# Designing a minibinder against a ferredoxin domain

The target is a (2Fe-2S) ferredoxin domain-containing protein from Pseudobdellovibrionaceae: MLKNYNPKFTKGSLFICTKCGKDFSDPKPERAEKLKSDLRSDLKEIDAHKKIRVMTSGCLGLCQKDEQTFAYYPNYGEMEMLSTSDDFKTAKSDILTYIKTKL

The starting binder has 74 residues: MKKRWKLFEFDGLTVFLELFNPEKNGRYYAILLLFDEDGNQIGAYLENMKIESEKEIKEFAEKYAKKAIDDLED

In silico complex, binder last:
């Protein structure tokens, strides 16, 4: 008996690390959640919210001072790990720009 | 190198784990994937973690299953 396992989103999932913080001694999981919420809204405005699901992750093992890391897990292809600034506006802009290259 | 296998069925869920990019000290990027009885995805969760046994894999899946579902659905 064949059984298909179907993804919910047509392109993939993007995970924002919850363990990245401004100085590592005080990680800001709330920042990751806020980035997730804001980016989901941005994607809905461009009708891409069913293509890539922005989510949060546990530690990605890549956290460095003054950086926000994230990973893109595509339905097809290799996972990509990336970092951007820990500045909220910069991180949001960089991640959105990255997402647009995957639509 | 990545590997995916079906871990178990749990409360009507099918649970898969995908591991990739193993490091020297046994750390992996672990993707937990959850599907309902019809095979539709209902959850996903990612973490870089140390894995030494199948028991740790099951504990990971059980610990994060609800978060994986909630985060995917909203």
């Amino acid at each position: 008996m064949l059984k298909n396992y179907n993804p919910k989103f047509t392109k993939g999932s993007l995970f924002i690390c919850t363990k990245c913080g401004k100085d590592f001694s005080d990680p800001k999981p709330e920042r990751a959640e806020k980035l997730k919420s804001d980016l989901r809204s941005d994607l809905k405005e461009i009708d891409a919210h069913k293509k890539i699901r922005v989510m949060t992750s546990g530690c990605l093992g890549l956290c460095q001072k003054d950086e926000q890391t994230f990973a893109y897990y595509p339905n097809y292809g290799e996972m990509e790990m990336l970092s951007t600034s820990d500045d909220f506006k910069t991180a949001k802009s960089d991640i959105l720009t990255y997402i647009k290259t995957k639509l | 190198m990545k590997k995916r296998w079906k871990l178990f069925e749990f409360d009507g869920l099918t649970v898969f784990l995908e591991l990739f990019n193993p490091e020297k000290n046994g750390r992996y990027y672990a993707i937990l994937l959850l599907f309902d009885e019809d095979g539709n995805q209902i959850g996903a969760y990612l973490e870089n973690m140390k894995i030494e046994s199948e028991k740790e894999i099951k504990e990971f899946a059980e610990k994060y299953a609800k978060k994986a579902i909630d985060d995917l659905e909203d």

The site includes the target's N-terminal loop (Lys3 to Phe9), a strand and loop running from Arg53 to Gly61, a largely hydrophobic patch (Phe15, Tyr73, Met79, Met81), and a helix bearing Lys36 and Arg40. The binder meets it with four strands, their loops and a helix.

All structures and outcomes here are computed predictions, untested by experiment. Each design is made from, and compared with, the best one so far, called the template.

## The strands and their surroundings

The first design has phenylalanine in place of Thr14 and valine in place of Phe16, on the second strand, and glutamate in place of Leu72, at the helix end. These edits are predicted to weaken binding. Phe14 lies against the target's Lys3 and Tyr5, but Val16 loses Tyr5. Glu72 pairs with the target's Arg40 while giving up leucine's packing against Lys8, Phe9, Arg53 and Met55. The new salt bridge may be poor compensation for that nonpolar contact, though the edits cannot be separated.

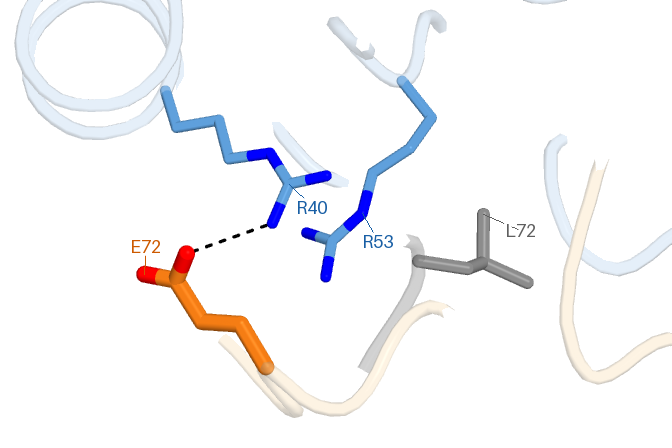
Glutamate in place of Leu72 near target Arg40 and Arg53, with the old binder overlaid on the new pose (old side chain gray, new orange, target residues blue). Here and below, any dashes link polar atoms that lie close in one sampled model; a bond that most other predictions lack is treated as absent in the text.

Phenylalanine in place of Asn48, on the fourth strand, leaves an equally good predicted binder. Both residues make a backbone hydrogen bond with the target's Cys59 and rest on Leu60 and Gly61. Such a bond needs no particular side chain, which probably explains the tolerance.

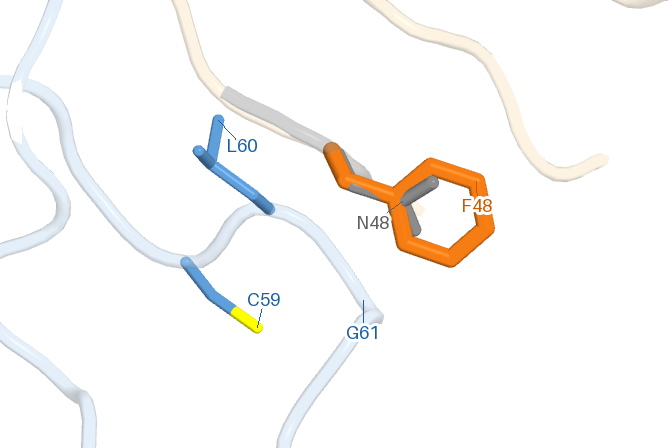
Phenylalanine in place of Asn48, beside target Cys59, Leu60 and Gly61.

With tyrosine in place of Lys2, leucine in place of Phe16 and isoleucine in place of Glu37, modelled binding is about the same as the template's. Loop positions 2 and 37 lose hydrogen bonds to the target's Gly77 and Lys3, respectively, and Leu16 falls short of its Tyr5. These contacts appear dispensable.

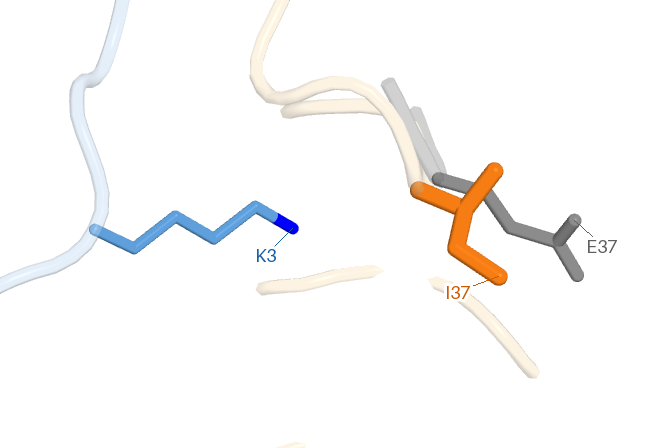
Isoleucine in place of Glu37, near target Lys3.

Three strand edits, methionine in place of Phe16 and glutamine in place of both Tyr45 and Asn48, greatly weaken predicted binding. Met16 loses the target's Tyr5, and Gln48 keeps its bond to Cys59 but leaves Gly61. Tyr45 lies on the target's Ser57 and hydrogen-bonds to the Gly58 backbone, whereas Gln45 only grazes that stretch. Since positions 16 and 48 tolerate other edits, losing the tyrosine is the likeliest cause, though it is not tested alone.

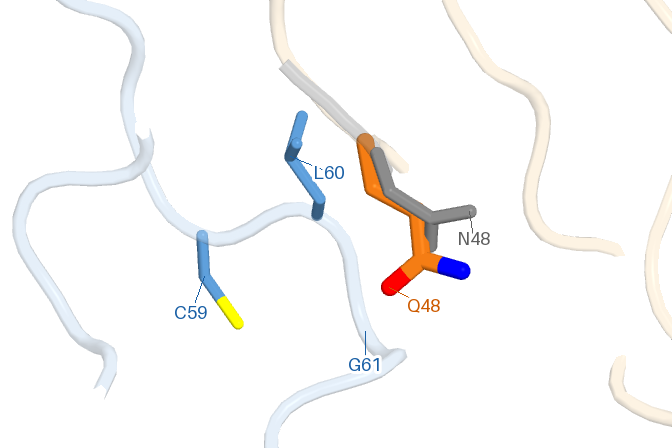
Glutamine in place of Asn48, beside target Cys59, Leu60 and Gly61.

Glutamate in place of Arg4, on the first strand, leaves a binder of similar predicted strength. The hydrogen bond to the target's Tyr73 disappears, while the binder's Lys3 finds the target's Glu78. Either the old bond matters little or the new salt bridge offsets it.

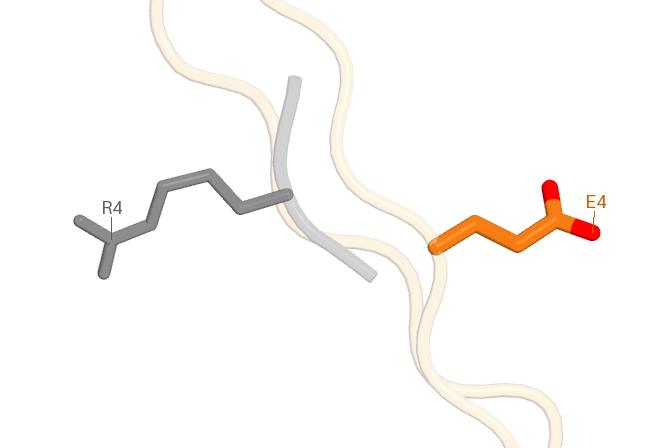
Glutamate in place of Arg4, with the old binder overlaid and no target residue near enough to draw.

## Around the end of the helix

With serine in place of Glu18, tyrosine in place of Phe35 and isoleucine in place of Leu72, expected binding stays level. On the strands, Ser18 loses the target's Tyr73, while Tyr35 keeps a ring against Tyr5. Ile72 retains packing on the target's Lys8, Phe9 and Met55, suggesting that another aliphatic side chain can serve here.

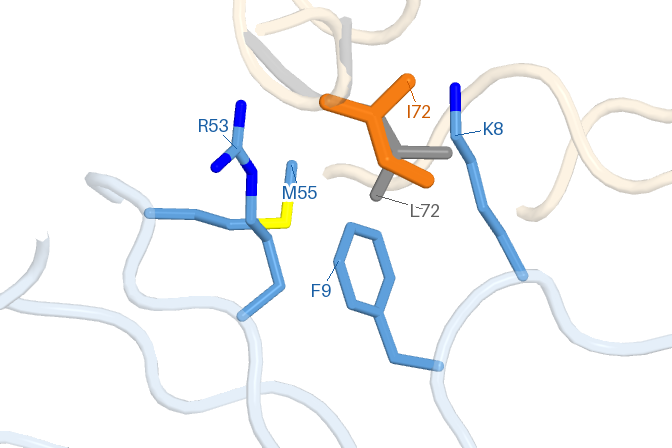
Isoleucine in place of Leu72, among target Lys8, Phe9, Arg53 and Met55.

In the helix, tryptophan in place of Asp71 weakens predicted binding. The aspartate forms salt bridges with the target's Lys36 and Arg40, hydrogen-bonds to Thr56 and sits against Met55. Tryptophan holds none of these, and the binder's Lys67 and Leu72 lose contacts too. A bulky, neutral ring seems ill suited to a positively charged spot that accommodates a small carboxylate.

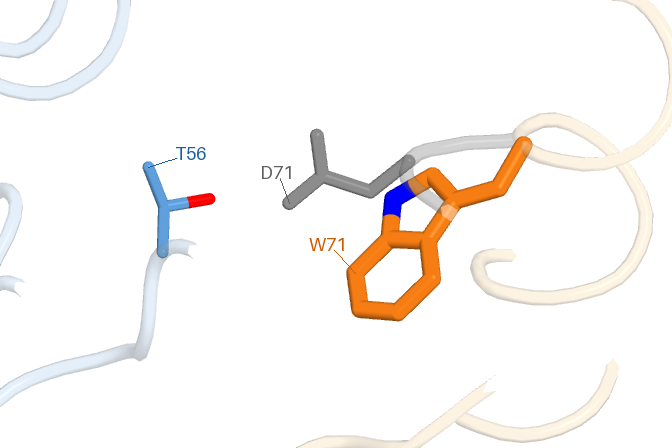
Tryptophan in place of Asp71 near target Thr56, with the old binder overlaid.

Threonine in place of Asp36, glutamate in place of Gly39 and tyrosine in place of Asp74, all in loops, leave a weaker predicted binder. Thr36 gives up only a faint touch on the target's Lys3. Glu39 lies along the target's Lys3 to Tyr5 and bonds to the Asn4 backbone, but loses glycine's backbone bond with Asn6. Tyr74 forfeits salt bridges to the target's Arg40 and Arg53. Either of these last two losses could be responsible.

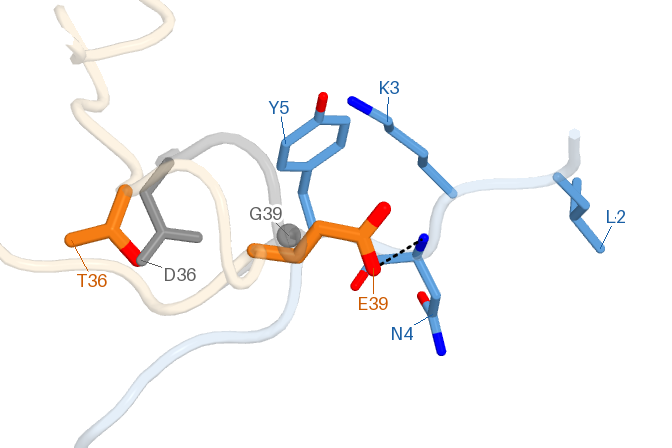
Glutamate in place of Gly39 and threonine in place of Asp36, near target Lys3, Asn4 and Tyr5.

With methionine in place of Leu72, modelled binding is stronger, and this design becomes the template. Like leucine, methionine nestles against the target's Lys8, Phe9 and Met55 and keeps the backbone bond to Arg53. Its flexible, unbranched chain may fit better, but the contacts alone do not explain the gain.

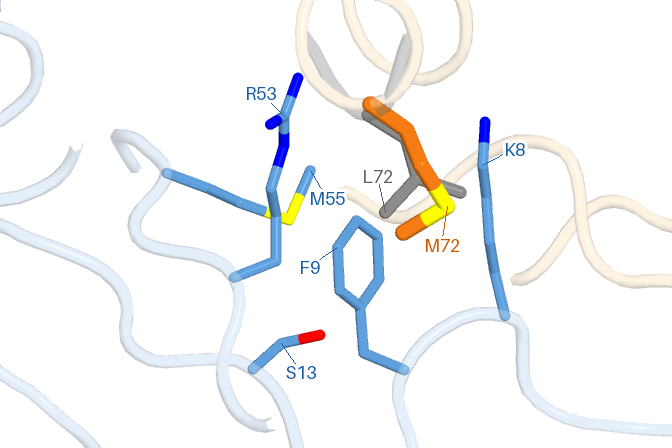
Methionine in place of Leu72, among target Lys8, Phe9, Ser13, Arg53 and Met55.

## Along the fourth strand

Glutamate in place of Leu7, isoleucine in place of Glu18 and histidine in place of Asn48, each on a different strand, leave predicted binding unchanged. Glu7 only brushes the target's Tyr5, Ile18 gives up the hydrogen bond to Tyr73, and His48 preserves asparagine's contacts. Position 18 again seems not to need its carboxylate.

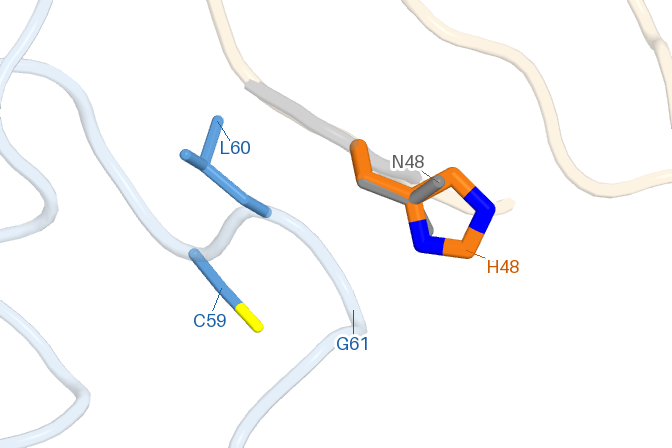
Histidine in place of Asn48, beside target Cys59, Leu60 and Gly61.

Threonine in place of Glu47 gives a comparable predicted binder. It still rests on the target's Gly58 and adds a hydrogen bond to the Cys59 backbone. An added bond need not help, since polar groups give up bonds to water to form it.

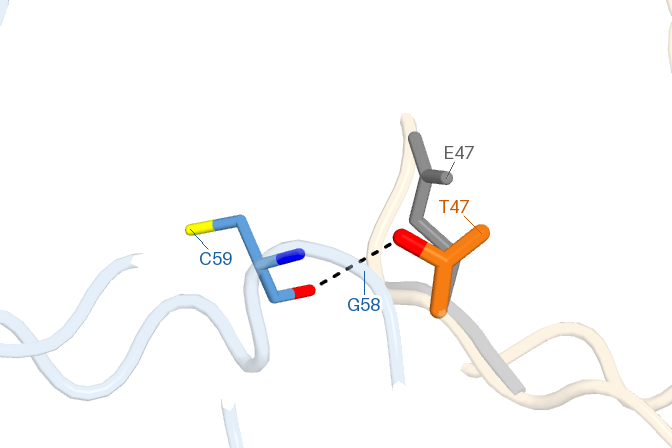
Threonine in place of Glu47, beside target Gly58 and Cys59.

With histidine in place of Asn48 as the only edit, computed binding matches the template's. Contacts with the target's Cys59, Leu60 and Gly61 persist, supporting the idea that this position works mainly through its backbone.

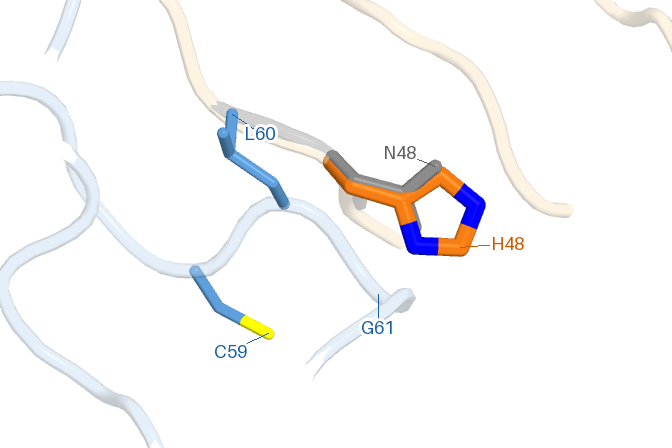
Histidine alone in place of Asn48, with target Cys59, Leu60 and Gly61.

## The third strand, the loops and the helix

Leucine in place of Tyr29 and tyrosine in place of Phe35, on the third strand, together with glutamate in place of Asn40 in the following loop, strengthen predicted binding. All three carry into the new template. Leu29 loses tyrosine's packing and hydrogen bond at the target's Leu60, but now touches Met79 as well as Met81. Tyr35 stays on the target's Tyr5, and Glu40 keeps the hydrogen bond to Asn6. Leucine plausibly suits the nonpolar methionines, but no edit can be credited individually.

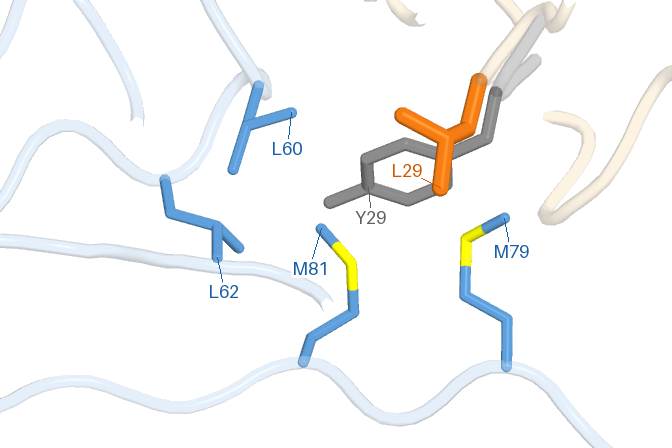
Leucine in place of Tyr29, near target Leu60, Leu62, Met79 and Met81.

Leucine in place of Gly39 leaves an equally good binder in the predictions. It adds packing along the target's Lys3, Asn4 and Tyr5 and, unlike the earlier glutamate, keeps the backbone bond with Asn6. Preserving that bond may matter more than covering extra surface.

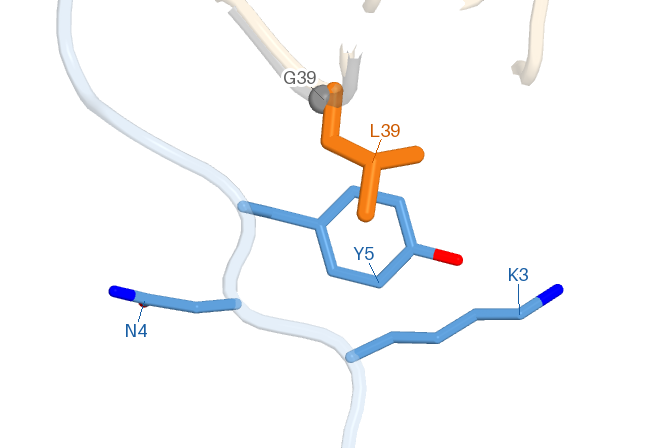
Leucine in place of Gly39, beside target Lys3, Asn4 and Tyr5.

With methionine in place of Ile31, phenylalanine in place of Leu46 and glutamine in place of Asp71, expected binding is weaker than the template's. Met31 keeps the target's Phe15 and Tyr73, and Phe46 adds Ala71 to leucine's contacts with Phe15, Leu60 and Met79. Gln71 retains backbone bonds but, being neutral, loses the salt bridges to the target's Lys36 and Arg40. Lost charge would fit the tryptophan result too, although crowding by the strand edits remains possible.

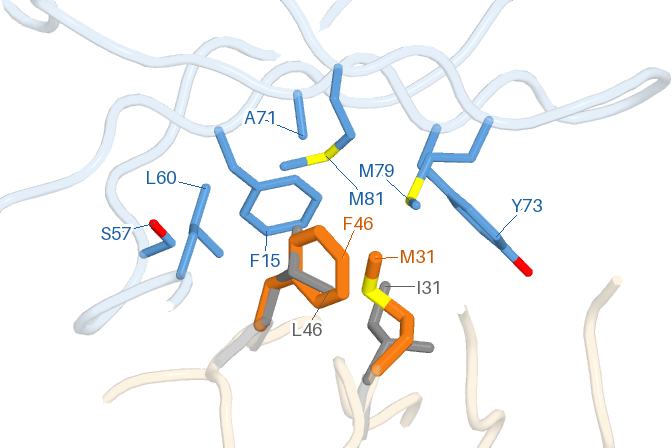
Phenylalanine in place of Leu46 and methionine in place of Ile31, near target Phe15, Leu60, Ala71, Tyr73 and Met79.

Glutamate in place of Leu7, tyrosine in place of Phe10 and leucine in place of Gly39 make little difference to predicted binding. The first two, on the first strand, have scant contact with the target before or after. Leu39 again adds packing while keeping the bond to the target's Asn6.

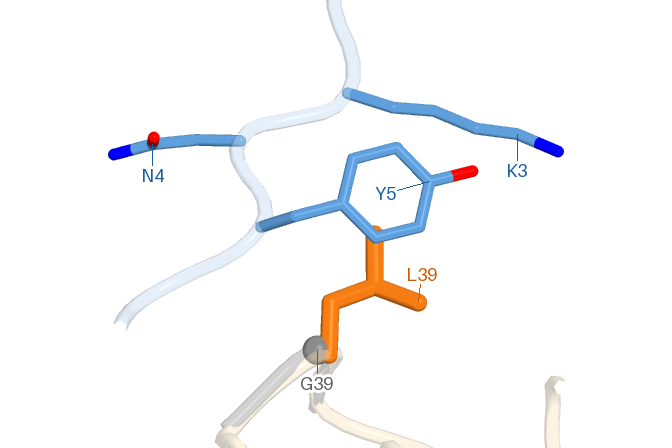
Leucine in place of Gly39, along target Lys3, Asn4 and Tyr5.

Glutamate in place of Tyr35, aspartate in place of Gly39 and glycine in place of Glu40 leave a far weaker predicted binder. Position 35 loses the target's Tyr5, positions 39 and 40 lose their bonds to Asn6, and the binder's Thr14 and Phe16 also part from Tyr5. Together the edits appear to release much of the target's N-terminal loop, though their separate shares are unknown.

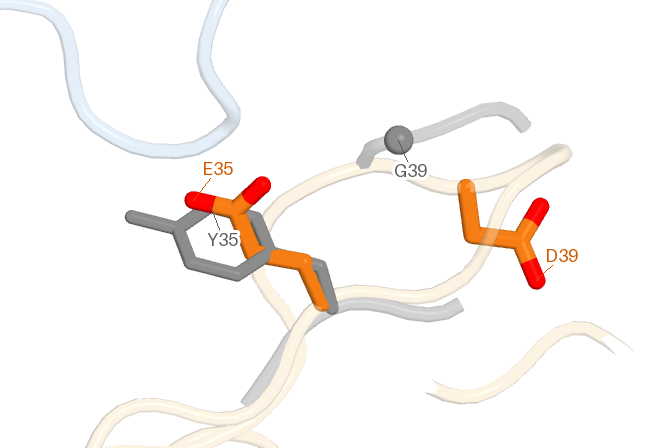
Aspartate in place of Gly39 and glutamate in place of Tyr35, with the old binder overlaid and no target residue near enough to draw.

With glutamine in place of Glu73, just beyond the helix, modelled binding is about the same as the template's. A backbone bond to the target's Arg53 gives way to packing on Lys8. The glutamate has no salt bridge to lose, which may be why its charge is expendable.

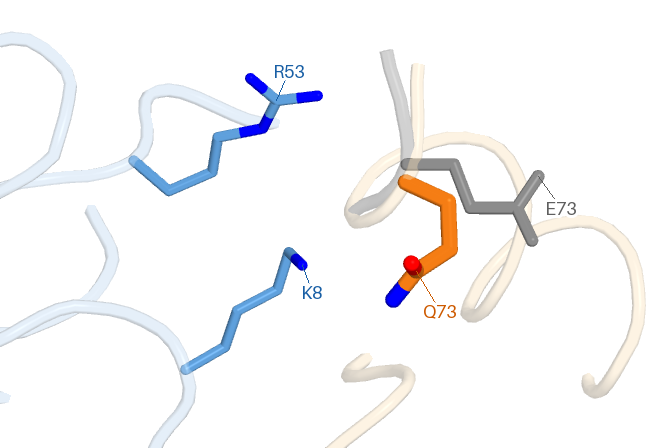
Glutamine in place of Glu73, near target Lys8 and Arg53.

## What the target asks of a binder

The best design overall carries Leu29, Tyr35, Glu40 and Met72, and is predicted, with a confidently modelled interface, to bind better than the start: MKKRWKLFEFDGLTVFLELFNPEKNGRYLAILLLYDEDGEQIGAYLENMKIESEKEIKEFAEKYAKKAIDDMED

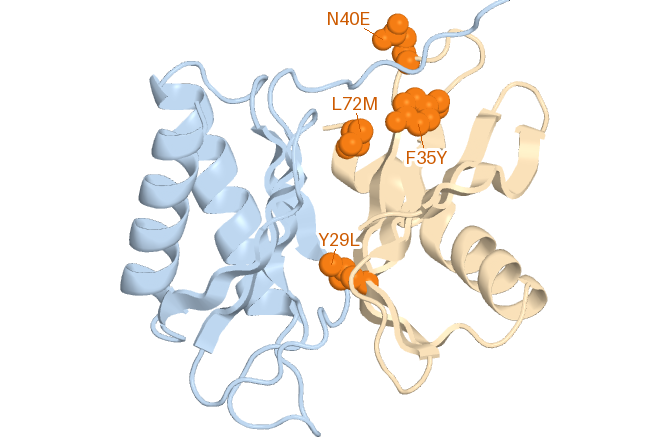
The final complex, with the target pale blue, the binder pale orange and side chains that differ from the start as orange spheres.

At the binder's helix end, the predictions favor aspartate at 71, facing the target's Lys36 and Arg40, and a nonpolar chain at 72, preferably methionine, against Phe9 and Met55. On the fourth strand, they favor keeping Tyr45 and the backbone bonds from positions 46 and 48 to the target's Gly58 and Cys59. The binder's Leu29, Ile31 and Leu46 cover the hydrophobic patch. At the target's N-terminal loop, the favored arrangement is an aromatic residue at binder position 35 against Tyr5, with positions 39 to 41 hydrogen-bonded to Asn6.

Binder positions 4, 18, 47, 48 and 73 tolerate change. The clearest edit to avoid is tryptophan at 71. Combined edits also argue, less directly, against glutamine at 45 or 71, acidic residues at 35, 39 or 72, and losing Asp74. Throughout, the predictions favor preserving these anchors over simply adding contacts.